The binder covers a largely helical face of Coenzyme PQQ synthesis protein D (PqqD) from Desulfofustis, where leucines lie among charged and polar side chains. It is a nanobody, numbered sequentially along its chain. All structures and outcomes here are a structural model's predictions, plausible but unverified by experiment.

Target: MKNTAVPVVNPDYLVEQFDNEVVLFSLNGAEVVALNQTAHLVWRLCHEDLTVQEMIDLLSDTYPGQAEEIRADVLAALEKMAEHGIIELSDGS

Starting binder: QVQLVESGGGLVQAGGSLRLSCAASGSDFKILAMGWYRQAPGKQRELVAVIFKGVEPIYADSVEGRSTISSDNAKNTVYLQLSSLKPEDTAVYYCNAKAVRRGGRSDLGVYWGQGTQVTVSS

Predicted structure:
């Protein structure tokens, strides 16, 4: 996954909160995906036209001293959401 | 372009409470997150609490259960309610905002207030 990519959210998913869990479900009801706290935050940031690197920088500034863990967590969350079709990484470059 | 003004600091006895406020002003910006950091003498600045738009607040372990962050999005204002205050909470508290510029490609900016002193006496 390239740090210059801009994730694009699939508008056919809605978010709901159940018992402190965040769940995305598709409008047609065929897909249900639970997000942990980190993935939920990353998904929200995908609405803001940020590059992968800008998301990592923003979160690393918010939680100083955890930059390597944050990079890994962001990339893992984005990859998982892309596999389920929740986001698209349209620039693959 | 974004100016942050903190208020609500002061002197309080241990076990007491304070409410801090931070108002963001300026034009041509969209706030993505607002939060509070603090710095005690001789220590590094540390996160206290942060709220991202549309996400549940995140708290540092040291203040979890004793603090509440909330926002008034219509006023671009964030509040930090501190309770059960301890002398180790003594610090300068800084407001922080992460914002993007309207009208173009995103330009992520990080903005800081001037800080407000909180002093907790025993």
């Amino acid at each position: 996954m390239k740090n210059t990519a801009v994730p694009v959210v699939n508008p056919d998913y809605l978010v709901e909160q159940f018992d402190n869990e965040v769940v995305l479900f598709s409008l047609n009801g065929a897909e249900v995906v639970a997000l942990n706290q980190t993935a939920h935050l990353v998904w929200r940031l995908c609405h803001e036209d940020l590059t992968v690197q800008e998301m990592i920088d923003l979160l690393s500034d918010t939680y100083p001293g955890q930059a390597e863990e944050i990079r890994a967590d962001v990339l893992a969350a984005l990859e998982k959401m892309a596999e389920h079709g929740i986001i698209e990484l349209s620039d693959g470059s | 372009q974004v100016q942050l003004v903190e208020s609500g600091g002061g002197l309080v006895q241990a076990g007491g409470s304070l409410r801090l406020s931070c108002a963001a002003s300026g034009s041509d910006f969209k706030i993505l997150a607002m939060g509070w950091y603090r710095q005690a003498p001789g220590k590094q600045r540390e996160l206290v609490a942060v709220i991202f738009k549309g996400v549940e607040p995140i708290y540092a372990d040291s203040v979890e259960g004793r603090s509440t962050i909330s926002s008034d999005n219509a006023k671009n204002t964030v509040y930090l309610q501190l309770s059960s205050l301890k002398p180790e909470d003594t610090a300068v508290y800084y407001c922080n905002a992460k914002a993007v510029r309207r009208g173009g490609r995103s330009d992520l900016g990080v903005y800081w207030g001037q800080g407000t002193q909180v002093t907790v006496s025993s």

Each trial changes the template, the best binder so far, and is compared with it.

## Trial 1

What does Lys53→Leu + Leu108→Ile do? In CDR2, Lys53 hydrogen-bonds through its backbone to target Arg44; in CDR3, Leu108 rests on target Leu58.

Prediction: The modelled interface deteriorates, so the template stays. The backbone bond survives and Ile108 adds target Leu50 and Glu54, but binder Phe52 loses target Leu45. Either change could be responsible.

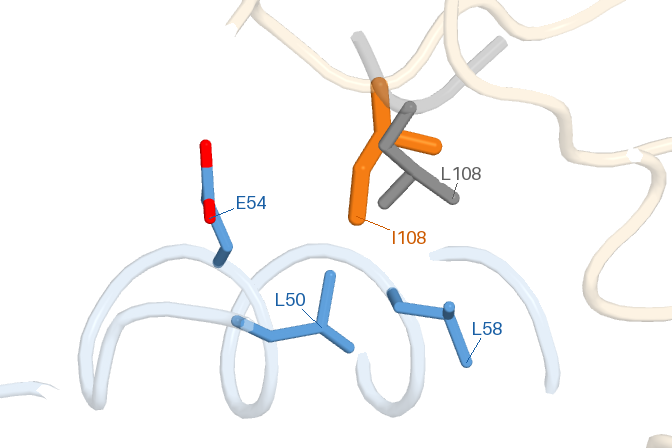
Leu108→Ile beside target Leu50, Glu54 and Leu58, with the old side chain gray, the new orange and the target blue. In every panel, a dashed line is a polar contact in that particular model; the description keeps to bonds found in a majority of the models.

## Trial 2

How does Lys98→Ser fare? This CDR3 lysine lies against target Leu58, Asp61 and Thr62, salt-bridging the aspartate and hydrogen-bonding the threonine.

Prediction: Predicted affinity falls sharply, and the change is dropped. No reliable pose emerges. Serine probably lacks the reach and charge to engage Asp61.

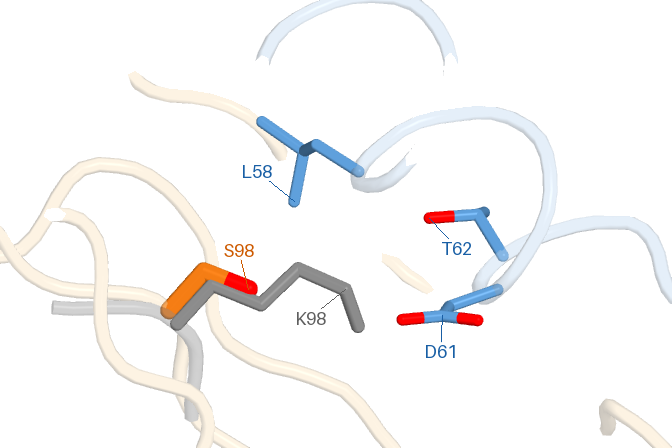
Lys98→Ser with target Leu58, Asp61 and Thr62.

## Trial 3

What follows from Leu32→Phe + Val55→Ile? Leu32 in CDR1 touches target Glu48, and Val55 in CDR2 meets target Leu41 and Arg44.

Prediction: The pair is computed to be highly unfavorable and is discarded. The model cannot place the binder confidently. Both side chains grow, so either may crowd the interface.

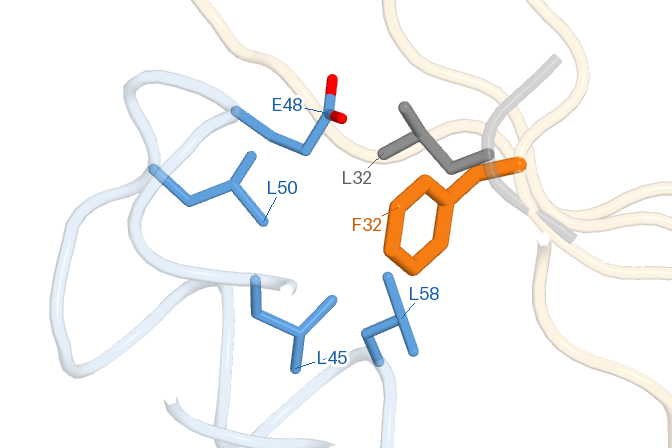
Leu32→Phe with target Leu45, Glu48, Leu50 and Leu58.

## Trial 4

What about Lys98→Thr, at the lysine spanning target Leu58, Asp61 and Thr62?

Prediction: This variant is far less likely to bind, by the model, and lysine stays. The pose is again uncertain. Threonine's extra methyl apparently cannot substitute for a long, charged chain.

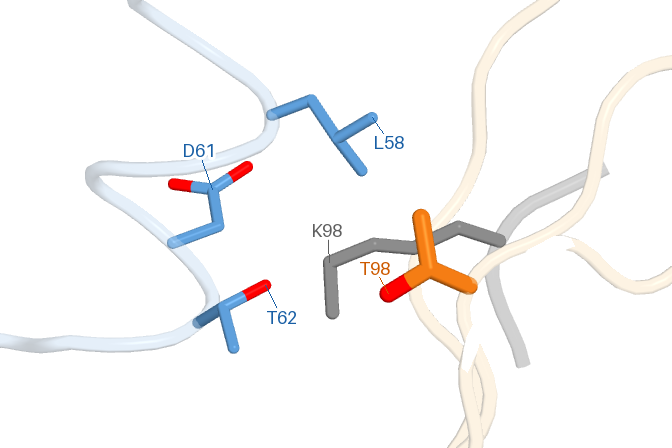
Lys98→Thr with target Leu58, Asp61 and Thr62.

## Trial 5

How does CDR3 respond to Asp107→Pro + Leu108→Pro? Asp107 has no steady partner, while Leu108 contacts target Leu58.

Prediction: The modelled interface improves, and both prolines enter the template. Pro107 grazes target Glu54, and Pro108 nestles against Leu50, Glu54 and Leu58. Ile108 reached those same residues, so loop stiffening or removal of a negative charge near Glu54 may matter more than the added packing.

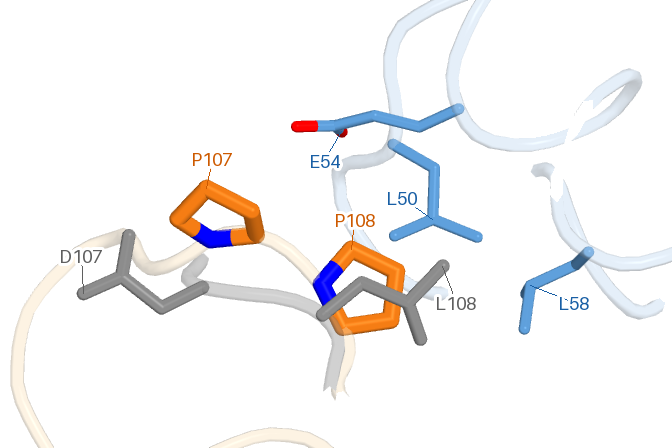
Asp107→Pro + Leu108→Pro with target Leu50, Glu54 and Leu58.

## Trial 6

What is the effect of Phe52→Asn + Lys53→Arg in CDR2? Phe52 covers target Leu41, Leu45, Leu59 and Thr62; Lys53 now only brushes target Arg44.

Prediction: The pair is expected to reduce affinity greatly and is not kept. No dependable pose results. Polar asparagine probably suits the leucine patch poorly, though Arg53 may contribute.

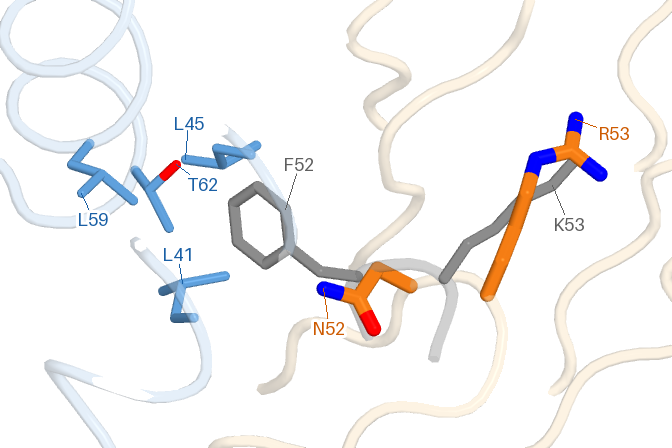
Phe52→Asn + Lys53→Arg laid onto the template's pose, with target Leu41, Leu45, Leu59 and Thr62.

## Trial 7

Where does Asn96→Lys + Val110→Ile lead? Both are CDR3 residues at target Asp61, which Asn96 skims and Val110 leans on.

Prediction: Predicted affinity falls steeply, leaving the template unchanged. Lys96 bonds to Asp61's backbone and carboxylate, and Ile110 keeps its contact. However, binder Tyr37, Phe52 and Lys98 all stop packing against target Thr62, which may outweigh the new salt bridge.

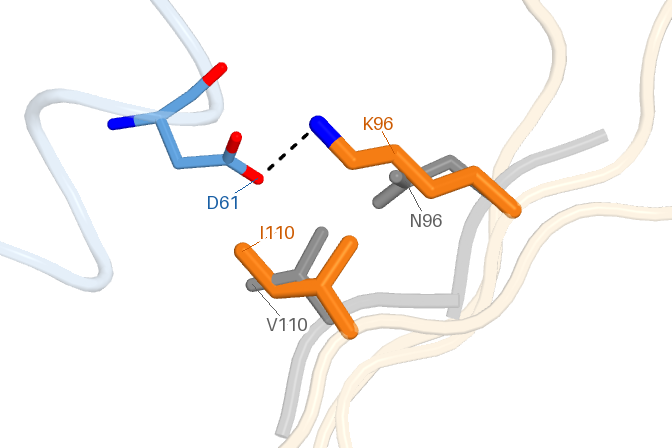
Asn96→Lys + Val110→Ile with target Asp61.

## Trial 8

What happens with Leu32→Pro, at the CDR1 residue touching target Glu48?

Prediction: The change is computed to be strongly unfavorable, so leucine remains. The binder finds no convincing position. Proline may distort CDR1 as well as shortening the side chain.

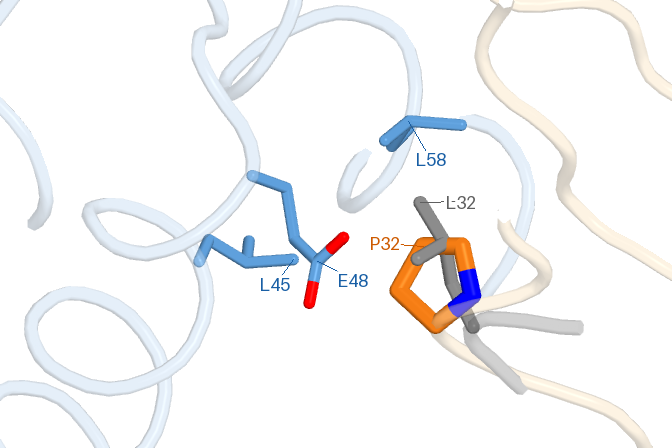
Leu32→Pro with target Leu45, Glu48 and Leu58.

## Trial 9

What does Phe52→Tyr do to the ring covering target Leu41, Leu45, Leu59 and Thr62?

Prediction: Predicted affinity rises, and Tyr52 joins the template. It retains that packing and hydrogen-bonds to Thr62, while binder Lys98 gives up its own hydrogen bond there. Binder Ile58 also reaches target Leu41. A hydroxyl-tipped ring seems suited to a greasy patch with a polar edge.

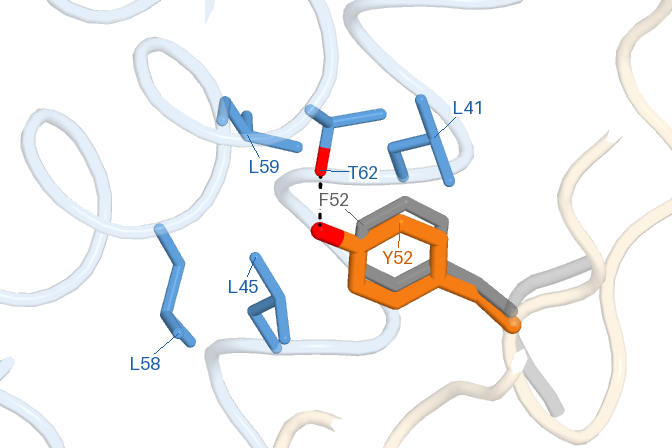
Phe52→Tyr with target Leu41, Leu45, Leu58, Leu59 and Thr62.

## Trial 10

How does Ser106→Ala fare, at a CDR3 position without steady target contact?

Prediction: Predicted affinity is about level, and serine is retained. Alanine also finds no partner, probably explaining the indifference. Binder Tyr37 gains a hydrogen bond to target Asp61's backbone without evident benefit.

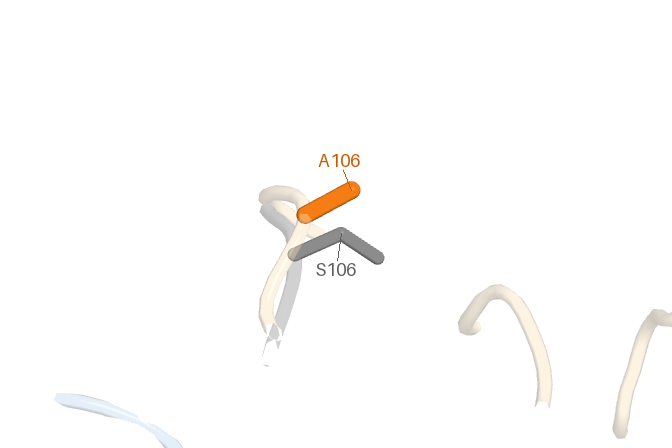
Ser106→Ala, with no target residue near enough to draw.

## Trial 11

What comes of Tyr52→Val + Gly54→Asp? Tyr52 covers the target's leucine patch and bonds to Thr62; Gly54 lightly touches target His40 and Arg44.

Prediction: The pair is computed to be roughly neutral, so the template stands. Val52 keeps only target Leu41 and Leu45, while Asp54 salt-bridges Arg44 and binder Leu32 gains target Leu50 and Leu58. These gains may offset the lost ring.

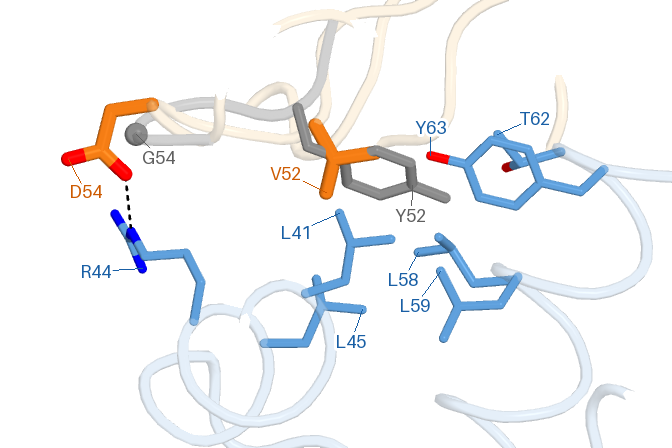
Tyr52→Val + Gly54→Asp with target Leu41, Arg44, Leu45, Leu59 and Thr62.

## Trial 12

What about Lys98→Tyr, where lysine packs along target Leu58, Asp61 and Thr62 and salt-bridges the aspartate?

Prediction: Binding becomes much less likely, by the model, and the change is set aside. No trustworthy pose appears. Tyrosine offers reach, but its bulk and lack of charge presumably fit poorly.

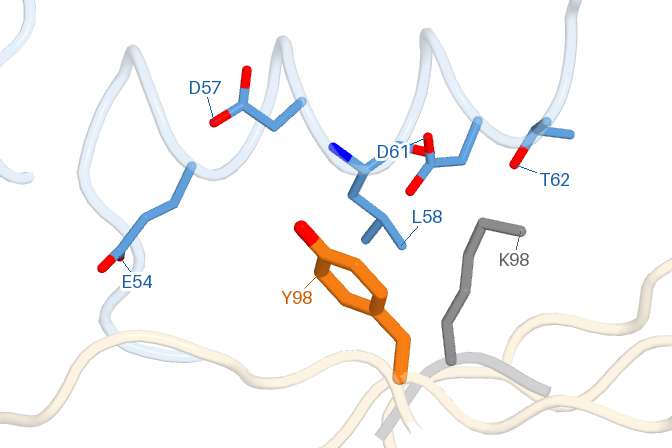
Lys98→Tyr with target Leu58, Asp61 and Thr62.

## Trial 13

How does CDR2 take Gly54→Gln + Glu56→Leu? Gly54 skims target His40 and Arg44, and Glu56 grazes target Gln17 and Gln37.

Prediction: The modelled interface deteriorates badly, and neither is kept. Gln54 has no steady partner. Leu56 settles on target His40 and Leu41, while binder Val55 loses both, along with Arg44. The loop seems to shift, and a new salt bridge from binder Lys53 to target Glu48 does not compensate.

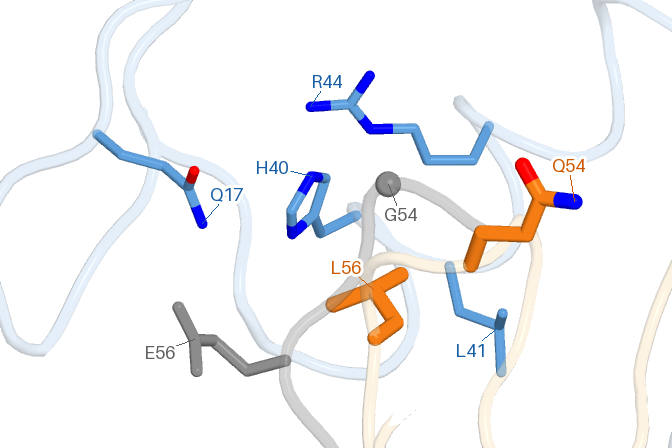
Gly54→Gln + Glu56→Leu with target Gln17, His40, Leu41 and Arg44.

## Trial 14

What does Leu32→Glu do where leucine meets target Glu48?

Prediction: It is expected to reduce affinity and is dropped. Glu32 touches target Leu45 and Glu48, bringing like charges together, and repulsion is a likely cost. Binder Arg105 also loses its salt bridge to target Glu54.

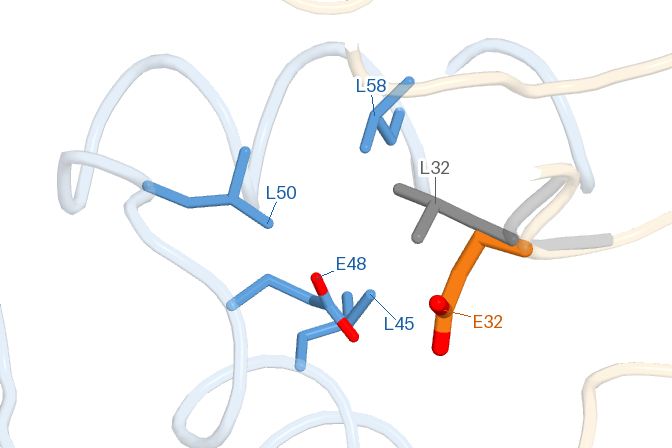
Leu32→Glu with target Leu45, Glu48, Leu50 and Leu58.

## Trial 15

What follows from Arg105→Lys, at the CDR3 residue now salt-bridging target Glu54?

Prediction: Predicted affinity hardly moves, and arginine stays. Lys105 makes no lasting contact, while binder Lys98 regains its hydrogen bond to target Thr62. The lost bridge may be worth little, or be offset.

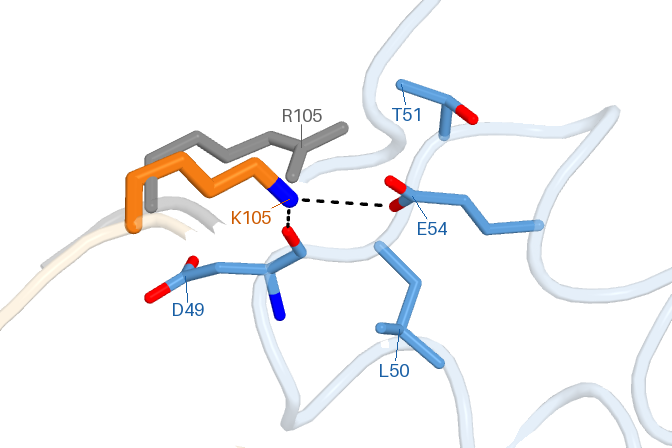
Arg105→Lys with target Asp49, Leu50, Thr51 and Glu54.

## Trial 16

How does Lys53→Ser + Lys98→Ser fare? Lys53 brushes target Arg44; Lys98 spans target Leu58, Asp61 and Thr62.

Prediction: The pair is computed to be very unfavorable and is discarded. Ser53's backbone bonds to Arg44, but Ser98 merely grazes Leu58, and binder Tyr52 loses packing on target Leu45 and Thr62. Trial 2 suggests that Ser98 alone could explain this.

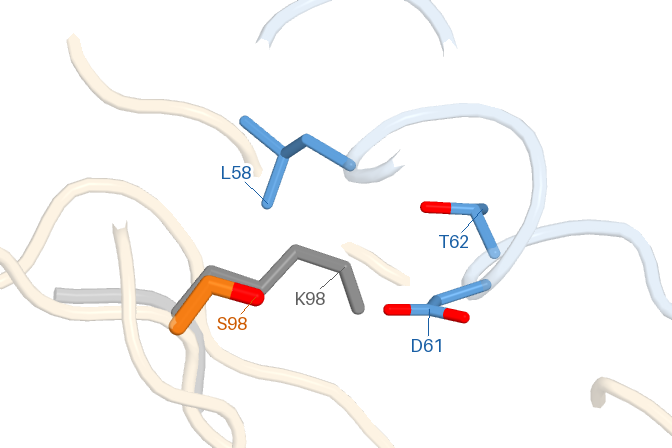
Lys98→Ser with target Leu58, Asp61 and Thr62.

## Trial 17

What is the effect of Lys98→Pro, at the salt-bridge partner of target Asp61?

Prediction: Predicted affinity falls a long way, so the template holds. Proline touches target Leu58 but neither Asp61 nor Thr62. Like the other replacements here, it lacks a positive charge, probably a shared weakness.

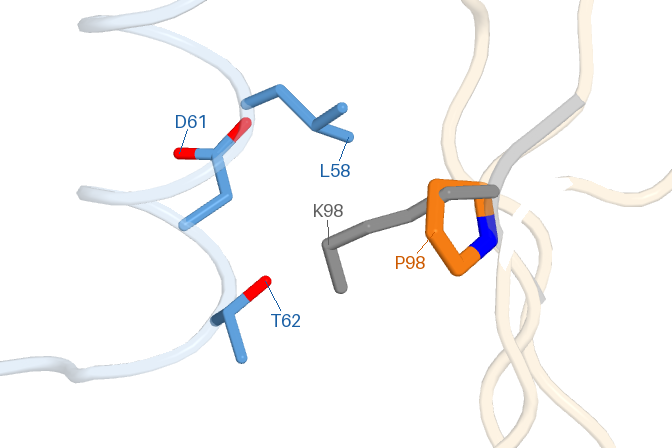
Lys98→Pro with target Leu58, Asp61 and Thr62.

## Trial 18

What does Glu56→Arg + Ile58→Ser do in CDR2? Glu56 grazes target Gln17 and Gln37, while Ile58 rests on target Leu41 and Tyr63.

Prediction: The pair is expected to enhance affinity and becomes part of the template. Arg56 hydrogen-bonds to target Asp19's backbone and, through its own backbone, to Gln37. Ser58 touches and hydrogen-bonds to target Tyr63, and binder Gly54's backbone bonds to target Gln17. This polar network plausibly helps, though neither change is isolated.

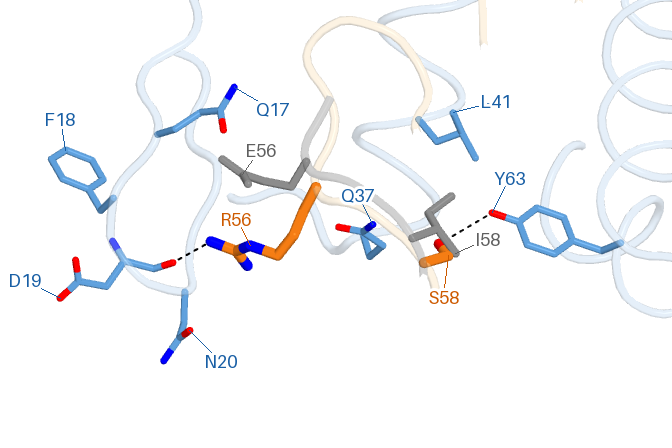
Glu56→Arg + Ile58→Ser with target Gln17, Asp19, Gln37, Leu41 and Tyr63.

## What the target wants

The best design carries Phe52→Tyr + Glu56→Arg + Ile58→Ser + Asp107→Pro + Leu108→Pro. It has a confidently modelled interface and is predicted to bind far better than the start.

Final binder: QVQLVESGGGLVQAGGSLRLSCAASGSDFKILAMGWYRQAPGKQRELVAVIYKGVRPSYADSVEGRSTISSDNAKNTVYLQLSSLKPEDTAVYYCNAKAVRRGGRSPPGVYWGQGTQVTVSS

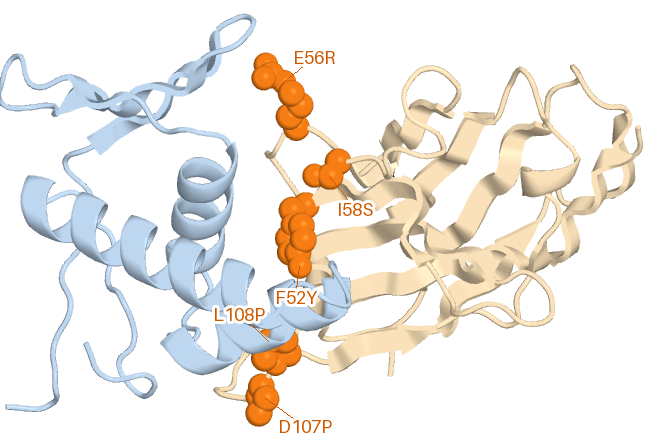
The final complex, target pale blue and binder pale orange, with side chains that differ from the start as orange spheres.

The predictions favor a long, positive side chain at binder position 98, reaching across target Leu58 to Asp61, and a hydrophobic one at 52, best a tyrosine that covers the leucine patch and bonds to Thr62. Binder Leu32 suits target Glu48, while Val55 sits on target His40, Leu41 and Arg44. Framework Tyr37 and Leu47 meet target Thr62 and Tyr63, respectively.

Around this core, the model prefers paired prolines at binder 107 and 108, and Arg56 with Ser58 for hydrogen bonding. Positions 105 and 106 tolerate the conservative changes tried. The predictions argue against uncharged residues at binder 98, proline or negative charge at 32, and new contacts that come at the expense of packing on target Thr62 or of Val55's seat.